# Antibody Fv designs against the NO66 JmjC domain

The target is the JmjC domain of the bifunctional lysine-specific demethylase and histidyl-hydroxylase NO66 from Drosophila willistoni.

Target sequence: CSIRILNPSTYLPGLRTMCSLMQEFFHCLVGANVYLTPPNSQGFAPHFDDIEAFVLQVEGRKRWRLYMPLQPSDVLARESSGNYTPDQLGEPIFDEVLKPGDVLYFPRGTVHQAITEKKHHSLHITLSVYQQQAYANLLEKLMPMV

Starting heavy (HC) and light (LC) chains, each numbered sequentially: VH: QVQLQESGPGLVKPSETLSLTCTVSGFSISRYAWHWVRQAPGKGLEWLGVIIRGREPEYNTPFTSRLTISVDTSKNQFSLKLSSVTAADTAVYYCARGYISYATHWGQGTLVTVSS VL: EIVLTQSPDFQSVTPKEKVTITCRASQSIYEELHWYQQKPDQSPKLLIKHADELASGIPSRFSGSGSGTDFTLTINSLEAEDAATYYCQQFFSYSLTFGQGTKLEIK

A model of the two together, with the target as the first chain:
Amino acid sequence: CSIRILNPSTYLPGLRTMCSLMQEFFHCLVGANVYLTPPNSQGFAPHFDDIEAFVLQVEGRKRWRLYMPLQPSDVLARESSGNYTPDQLGEPIFDEVLKPGDVLYFPRGTVHQAITEKKHHSLHITLSVYQQQAYANLLEKLMPMV
Amino acid sequence: QVQLQESGPGLVKPSETLSLTCTVSGFSISRYAWHWVRQAPGKGLEWLGVIIRGREPEYNTPFTSRLTISVDTSKNQFSLKLSSVTAADTAVYYCARGYISYATHWGQGTLVTVSS
Amino acid sequence: EIVLTQSPDFQSVTPKEKVTITCRASQSIYEELHWYQQKPDQSPKLLIKHADELASGIPSRFSGSGSGTDFTLTINSLEAEDAATYYCQQFFSYSLTFGQGTKLEIK
């Protein structure tokens, strides 16, 4: 399992500045979590969330898969899913390894899975954008940085 | 069911530009990564480049000065142009769909011969 | 540039035997190694992704293993239809390269 560090912006001035700038840009709350995934740990089961996500790869590497929402109502979902099993999912729309400096964006409702590599740790920051307002279409036009 | 079909002239004269189009059916070209790969007769596979919507193409280093890959989303097509060709560019050219790091679906290939 | 060297270049094999093909990278590529099958006069077909994950629709007699620089494709009980050329492939540092290929023929 990954280790999550809550409220890291309290301790990291650069991250605090980034979150503040994003909050000004999106006019909504932006949270940050740091995830440390040790070697030989399991990745996340596939699921979707009700928040927008920017994954910033900082150290090591981690493989990510993204899938289309399984139902139209899951597009821009307002509630998180439970965990999916592999037989519930089709072919991924994204399957890449993130390396330091890479940024991955996906809107809420996107089914996603992080897959841990056996011999390598991963440190990434997830910036969560809590957007309940009509600015969501701009986020969808920002391209994933891979 | 995803299908990819290469099209273009089978014969190109030396020093001219080789131009190919891949027509994609069964899926939107706005998703996935789209590759060009070639194979000279009796030789192995050689990657040419990859493109995804909204980003600049990535080209194999020997081809960066001669190769252009582009996407036409309205026609659900992507294209290859290779300038200043020589006989060494004679090959079967494949288009492929997948991710940036590997391909999952391949076209049938089209032979392009560079000859006077 | 990362060079992938396959071994052997050619192998004549008997049906039902176990066949092993190796791919060696000039530097570590972690688990980012993929395998393709190309039958005569056909397009390549994905067999194995990320070193050991079987691609959709590929028979379970195929398997892959390895990490770092040394990788192996195994055909556990060779079938006549497996006569083909096999390529390993990597993508690292924005460069995608293939091995030189291993041709399998049936005795």

All structures and binding effects here are computed, not measured.

## 1. HC Arg55 to Tyr

HC Arg55, in CDR-H2, rests against target Val146. Predicted effect on affinity: strongly detrimental, so the starting design remains the running best. The variant cannot be placed reliably on the target, leaving no contacts to explain the loss.

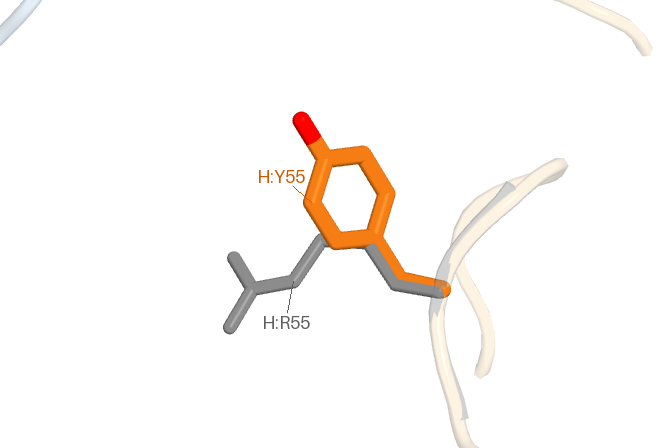
HC Arg55 (gray) to Tyr (orange), with the old binder overlaid on the new pose and no target residue (otherwise blue) near enough to draw. These views use one predicted model apiece and draw its polar contacts as dashes; only those that persist from model to model count as bonds in the text.

## 2. HC Arg53 to Asn and HC Tyr99 to Asn

HC Arg53, in CDR-H2, has no stable target contact. HC Tyr99, in CDR-H3, lies against target Pro92, Phe94 and Asp95 and hydrogen-bonds to the Pro92 backbone. Logged prediction: binder far looser than the running best. No dependable pose emerges. Losing the ring's packing may matter, but the two changes cannot be separated.

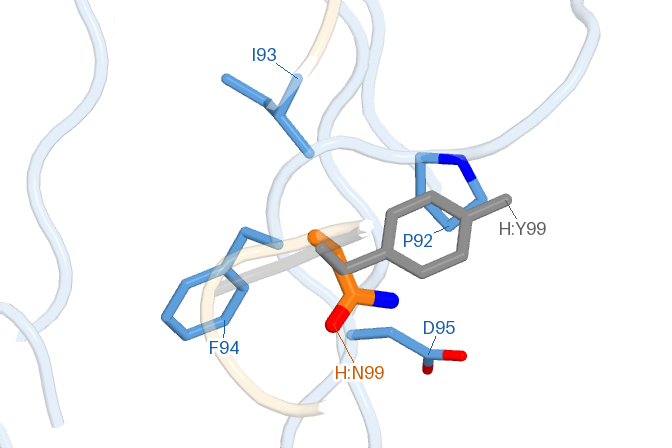
HC Tyr99 to Asn beside target Pro92 through Asp95, with the old binder overlaid on the new pose.

## 3. HC Arg55 to Gly

This removes the side chain touching target Val146. The change is predicted to be neutral for binding and is not kept. Glycine makes no lasting contact, but HC Tyr32 picks up target Val146 and HC Ile52 meets target Pro144, which may compensate.

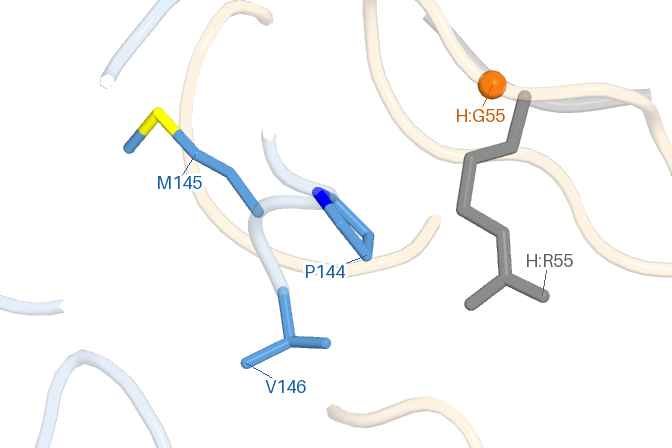
HC Arg55 to Gly, with target Pro144, Met145 and Val146.

## 4. LC Phe92 to Glu

LC Phe92, in CDR-L3, only grazes target loop residues Arg61 and Lys99. Predicted effect on affinity: beneficial, making this the running best. Glutamate forms salt bridges with both, while LC Glu32 loses its bridges to the same pair. A polar side chain plausibly suits this basic patch better than a purely hydrophobic ring.

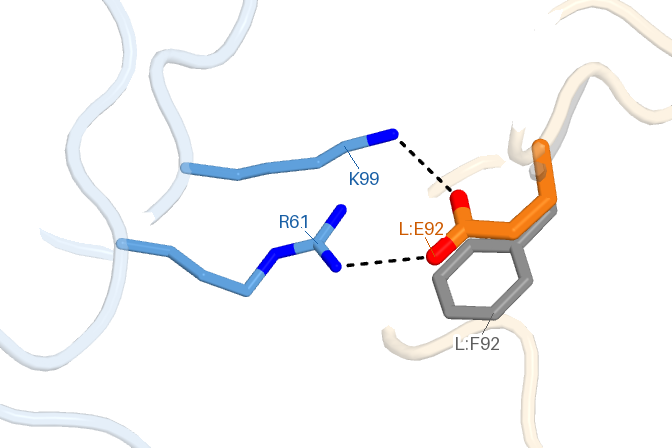
LC Phe92 to Glu, with target Arg61 and Lys99.

## 5. HC Tyr99 to Phe

HC Tyr99 now covers target Pro92 through Asp95, still bonding to the Pro92 backbone. Logged prediction: binder on par with the running best, which stands. Phenylalanine keeps the packing without the hydrogen bond, suggesting that the hydroxyl contributes little.

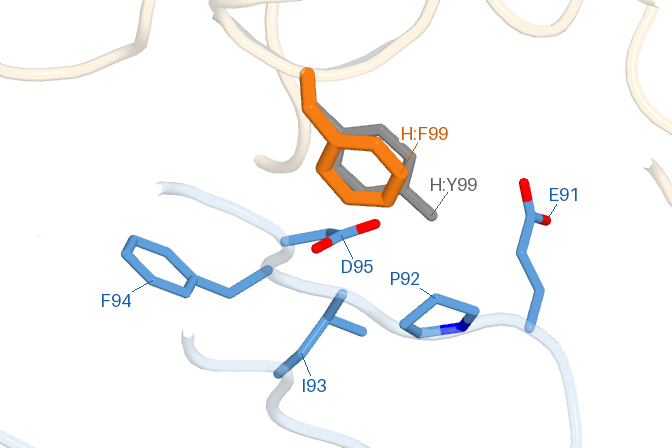
HC Tyr99 to Phe, with target Glu91 through Asp95.

## 6. LC Glu32 to His

LC Glu32, in CDR-L1, touches target Val97 and sits near the like charge of target Glu117. The change is computed to be neutral and is dropped. Histidine packs against and hydrogen-bonds to target Glu117, but LC Tyr30 leaves target Arg61 and HC Tyr32 leaves target Pro92 and Ile93. These losses may offset the relieved repulsion.

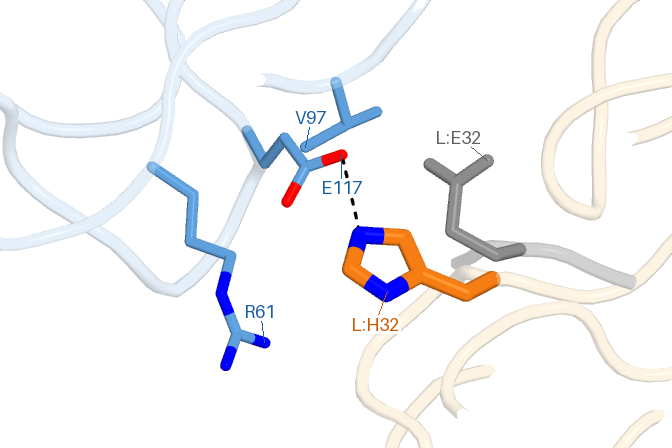
LC Glu32 to His, with target Arg61, Val97 and Glu117.

## 7. LC Ala55 to Val

LC Ala55, in CDR-L2, has no consistent target partner. Effect on affinity: none expected, so alanine stays. Valine finds no partner either, and the extra bulk probably falls outside the interface.

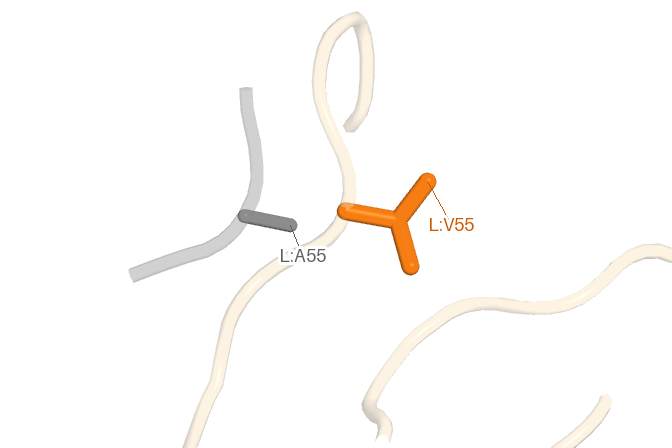
LC Ala55 to Val, with no target residue near enough to draw.

## 8. LC Glu92 to Tyr

LC Glu92 bridges to target Arg61 and Lys99. Logged prediction: binder level with the running best, which keeps glutamate. Tyrosine holds no stable contact, but LC Glu32 reclaims both salt bridges. The basic pair can apparently be served from either position.

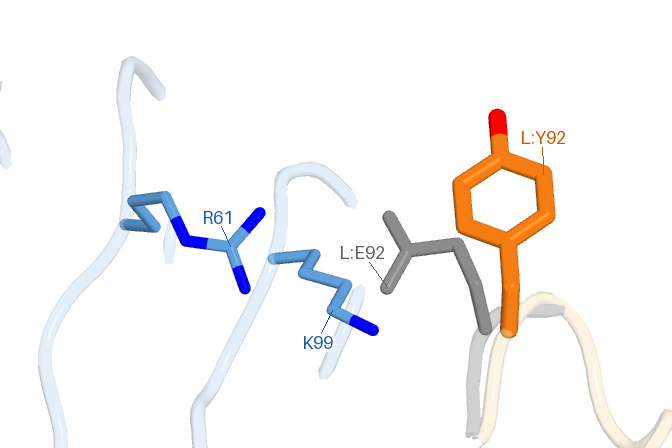
LC Glu92 to Tyr, with target Arg61 and Lys99.

## 9. LC Tyr30 to Glu

LC Tyr30, in CDR-L1, leans on target Arg61 and His120. The change is modelled as neutral and is set aside. Glutamate retains both contacts and hydrogen-bonds to target His120, but also presses against target Glu117. The new bond and the charge repulsion may cancel.

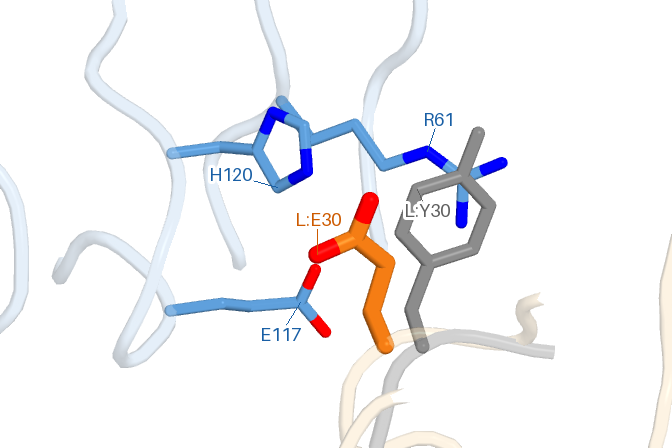
LC Tyr30 to Glu, with target Arg61, Glu117 and His120.

## 10. HC Tyr99 to His and HC Ile100 to Tyr

HC Tyr99 lies along target Pro92 through Asp95, and its CDR-H3 neighbour Ile100 touches target Glu96. Predicted effect on affinity: strongly detrimental, so neither is kept. The model gives no trustworthy pose. A bulky ring at HC 100 might disturb the fit against the target strand, though this design isolates neither change.

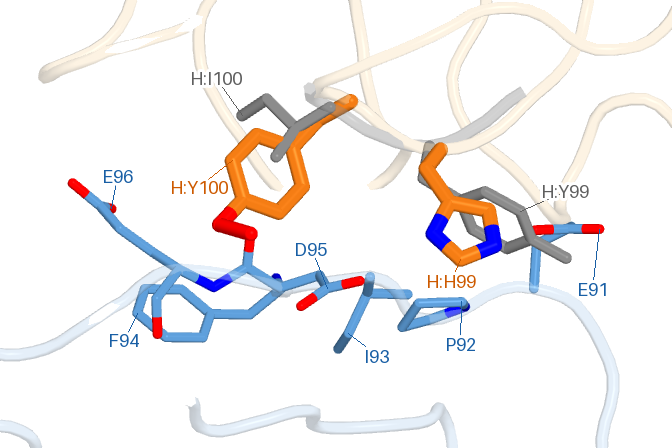
HC Tyr99 to His and Ile100 to Tyr beside target Glu91 through Glu96, with the old binder overlaid on the new pose.

## 11. HC Arg31 to Met

HC Arg31, in CDR-H1, contacts target Met68. Logged prediction: binder comparable to the running best, which is unchanged. Methionine keeps that contact and reaches target Ile93, while LC Asp52 loses a salt bridge to target Lys118. The position seems to supply packing without needing a charge.

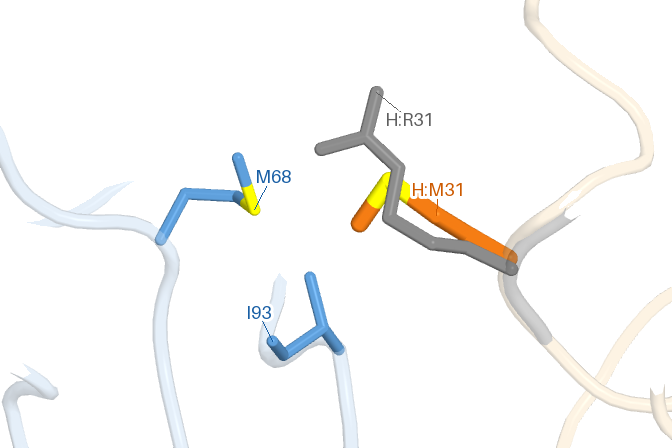
HC Arg31 to Met, with target Met68 and Ile93.

## 12. HC Tyr99 to His

This time only the tyrosine covering target Pro92 through Asp95 is replaced. The change is predicted to help binding slightly and is carried forward. Histidine preserves the packing without the backbone hydrogen bond. Elsewhere, LC Glu31 engages target Glu117 and the Lys118 backbone, and LC Glu53 bridges to target Arg65, so the small gain may be indirect. The loss in design 10 therefore seems to involve HC Tyr100.

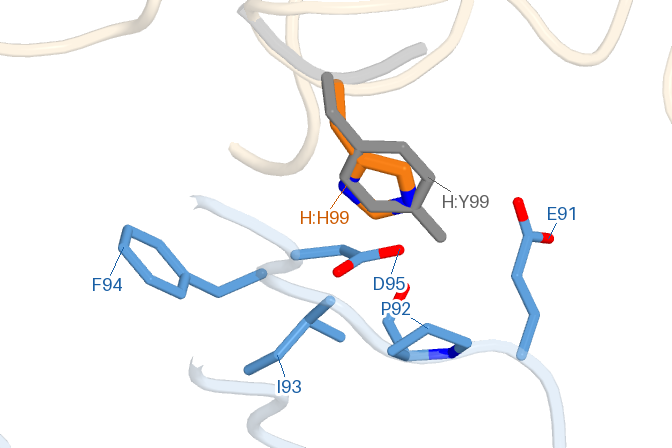
HC Tyr99 to His, with target Glu91 through Asp95.

## 13. HC His99 to Gln and LC Glu32 to Ser

HC His99 spans target Pro92 through Asp95, while LC Glu32 touches target Val97 and lies near target Glu117. Predicted effect on affinity: beneficial, and both changes enter the running best.

Glutamine restores the hydrogen bond to the target Pro92 backbone and still touches Phe94 and Asp95. Serine bonds to target Arg61, LC Glu31 gains a salt bridge to target Lys118, and the LC Glu92 backbone bonds to target Lys99. Added polar contacts and reduced repulsion may both contribute, but neither change can be credited alone.

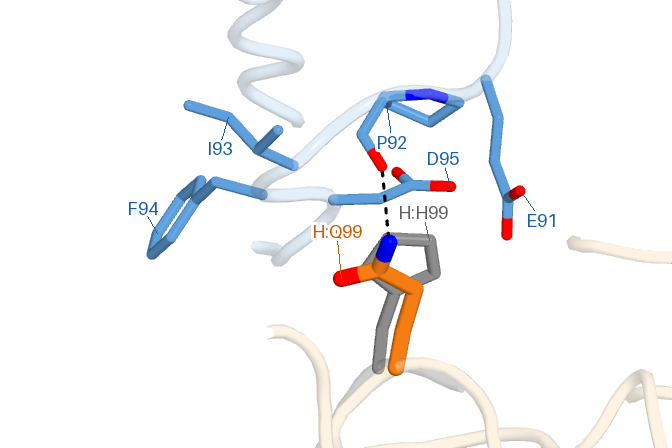
HC His99 to Gln, with target Glu91 through Asp95.

## 14. HC Arg55 to Gly

In the current background, HC Arg55 forms a salt bridge with target Glu96. Logged prediction: binder on par with the running best, so arginine stays. Glycine gives up the bridge with nothing gained elsewhere, suggesting that this ion pair adds little.

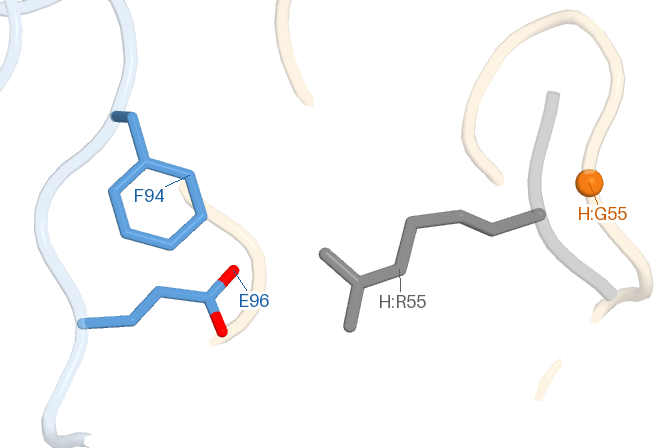
HC Arg55 to Gly, with target Phe94 and Glu96.

## 15. LC Phe91 to Ser

LC Phe91, in CDR-L3, just brushes target Val97 and Lys99. The change is predicted to help binding and joins the running best.

Serine has no stable target contact, yet the backbones of HC Ile100 and Ser101 gain hydrogen bonds to target Glu96, and HC Tyr32 bonds to the target Pro92 backbone. HC Arg55 loses its salt bridge, and LC Ser32 and His50 lose hydrogen bonds. Removing the large ring may let CDR-H3 settle against the target strand.

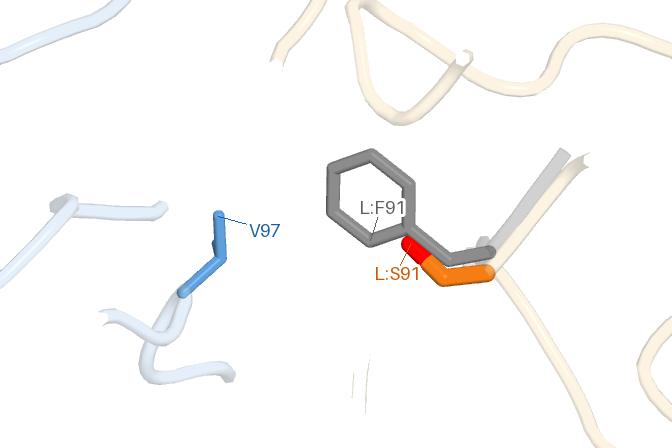
LC Phe91 to Ser, with target Val97.

## 16. HC Gln99 to Phe

HC Gln99 bonds to the backbones of target Pro92 and Asp95 and touches Phe94 and Asp95. Effect on affinity: none expected, so glutamine remains. Phenylalanine packs across target Pro92 through Asp95, and LC His50 regains its bond to target Arg63. Broader packing seems to replace the lost hydrogen bonds.

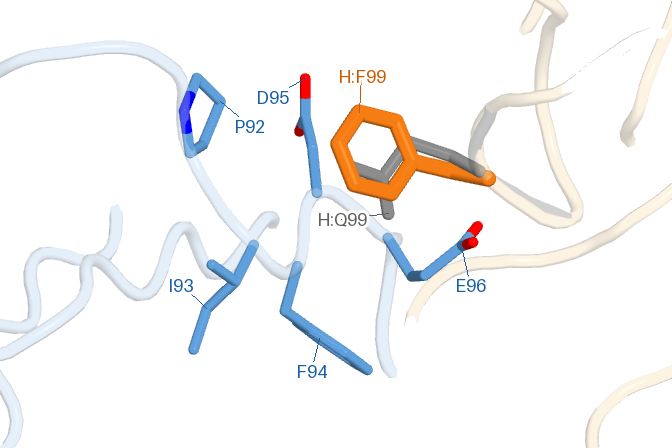
HC Gln99 to Phe, with target Pro92 through Glu96.

## 17. HC Ile100 to His

HC Ile100 holds target Glu96 through packing and a hydrogen bond from its own backbone. Logged prediction: binder looser than the running best, which keeps isoleucine. Histidine only skims target Ile93 through Glu96. Its neighbours gain bonds to the target Asp95 backbone, but HC Tyr32 and Arg97 lose hold of target Glu91. As design 10 also suggests, a ring here may displace the loop.

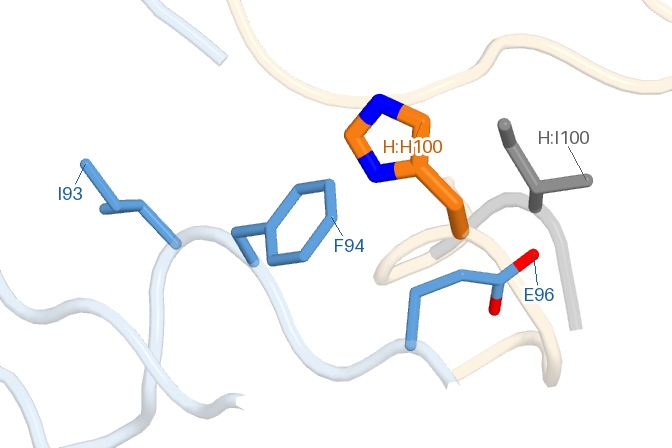
HC Ile100 to His beside target Ile93, Phe94 and Glu96, with the old binder overlaid on the new pose.

## 18. HC Trp34 to Leu

HC Trp34, in CDR-H1, makes no persistent target contact. The change is predicted to be neutral and is not retained. Leucine also stays off the target. HC Tyr32 releases target Glu91 and Pro92 while HC Thr104 bonds to target Glu91, apparently part of an even exchange.

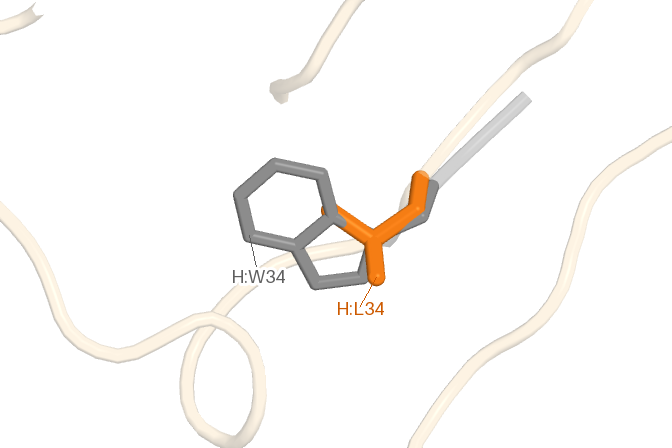
HC Trp34 to Leu, with no target residue near enough to draw.

## 19. HC Thr104 to Lys

HC Thr104, in CDR-H3, scarcely reaches target Glu91. Effect on affinity: none expected, so threonine stays. Lysine remains just as marginal, although HC His105 gains a bond to that glutamate. The added charge forms no salt bridge, which may be why it brings nothing.

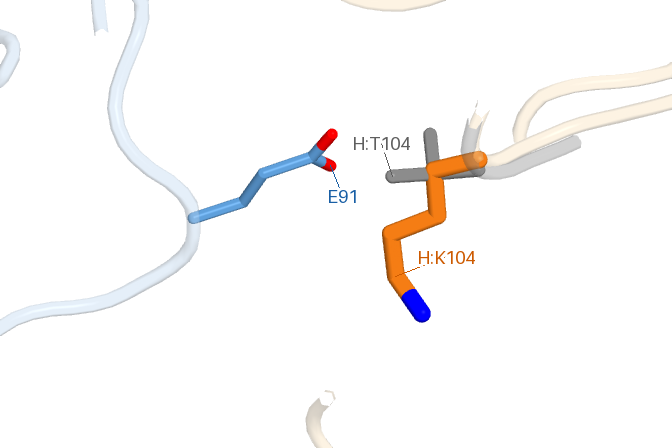
HC Thr104 to Lys, with target Glu91.

## Overall best design

Design 15 is the overall best, carrying HC Tyr99 to Gln, LC Glu32 to Ser, LC Phe91 to Ser and LC Phe92 to Glu. It is predicted to bind far better than the start, with moderate confidence in the modelled interface.

Final sequences: VH: QVQLQESGPGLVKPSETLSLTCTVSGFSISRYAWHWVRQAPGKGLEWLGVIIRGREPEYNTPFTSRLTISVDTSKNQFSLKLSSVTAADTAVYYCARGQISYATHWGQGTLVTVSS VL: EIVLTQSPDFQSVTPKEKVTITCRASQSIYESLHWYQQKPDQSPKLLIKHADELASGIPSRFSGSGSGTDFTLTINSLEAEDAATYYCQQSESYSLTFGQGTKLEIK

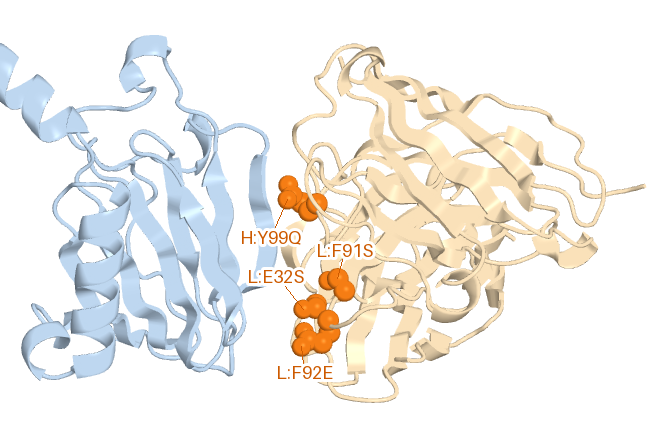
The final complex, with the target pale blue, the binder pale orange and side chains that differ from the start as orange spheres.

## What this target wants

The predictions favor a CDR-H3 lying closely along target Glu91 through Glu96. HC Ile100 and Ser101 hold target Glu96, HC Tyr102 holds target Asp95, and HC Tyr32 and Arg97 meet target Glu91. Of these, only Ile100 is varied, and its branched aliphatic side chain is preferred. HC 99 accepts either a ring that packs or a glutamine that bonds to the target backbone.

On the light chain, the modelled interface pairs acids with basic target residues: LC Glu92 with Arg61 and Lys99, LC Glu53 with Arg63 and Arg65, and LC Glu31 and Asp52 with Lys118. An acid at LC 32 can stand in for LC Glu92, although serine there is favored when introduced with HC Gln99. At LC 91, small serine is preferred to phenylalanine, probably because it improves the fit nearby.

The predictions argue against rings at HC 100, tyrosine at HC 55, and paired asparagines at HC 53 and 99.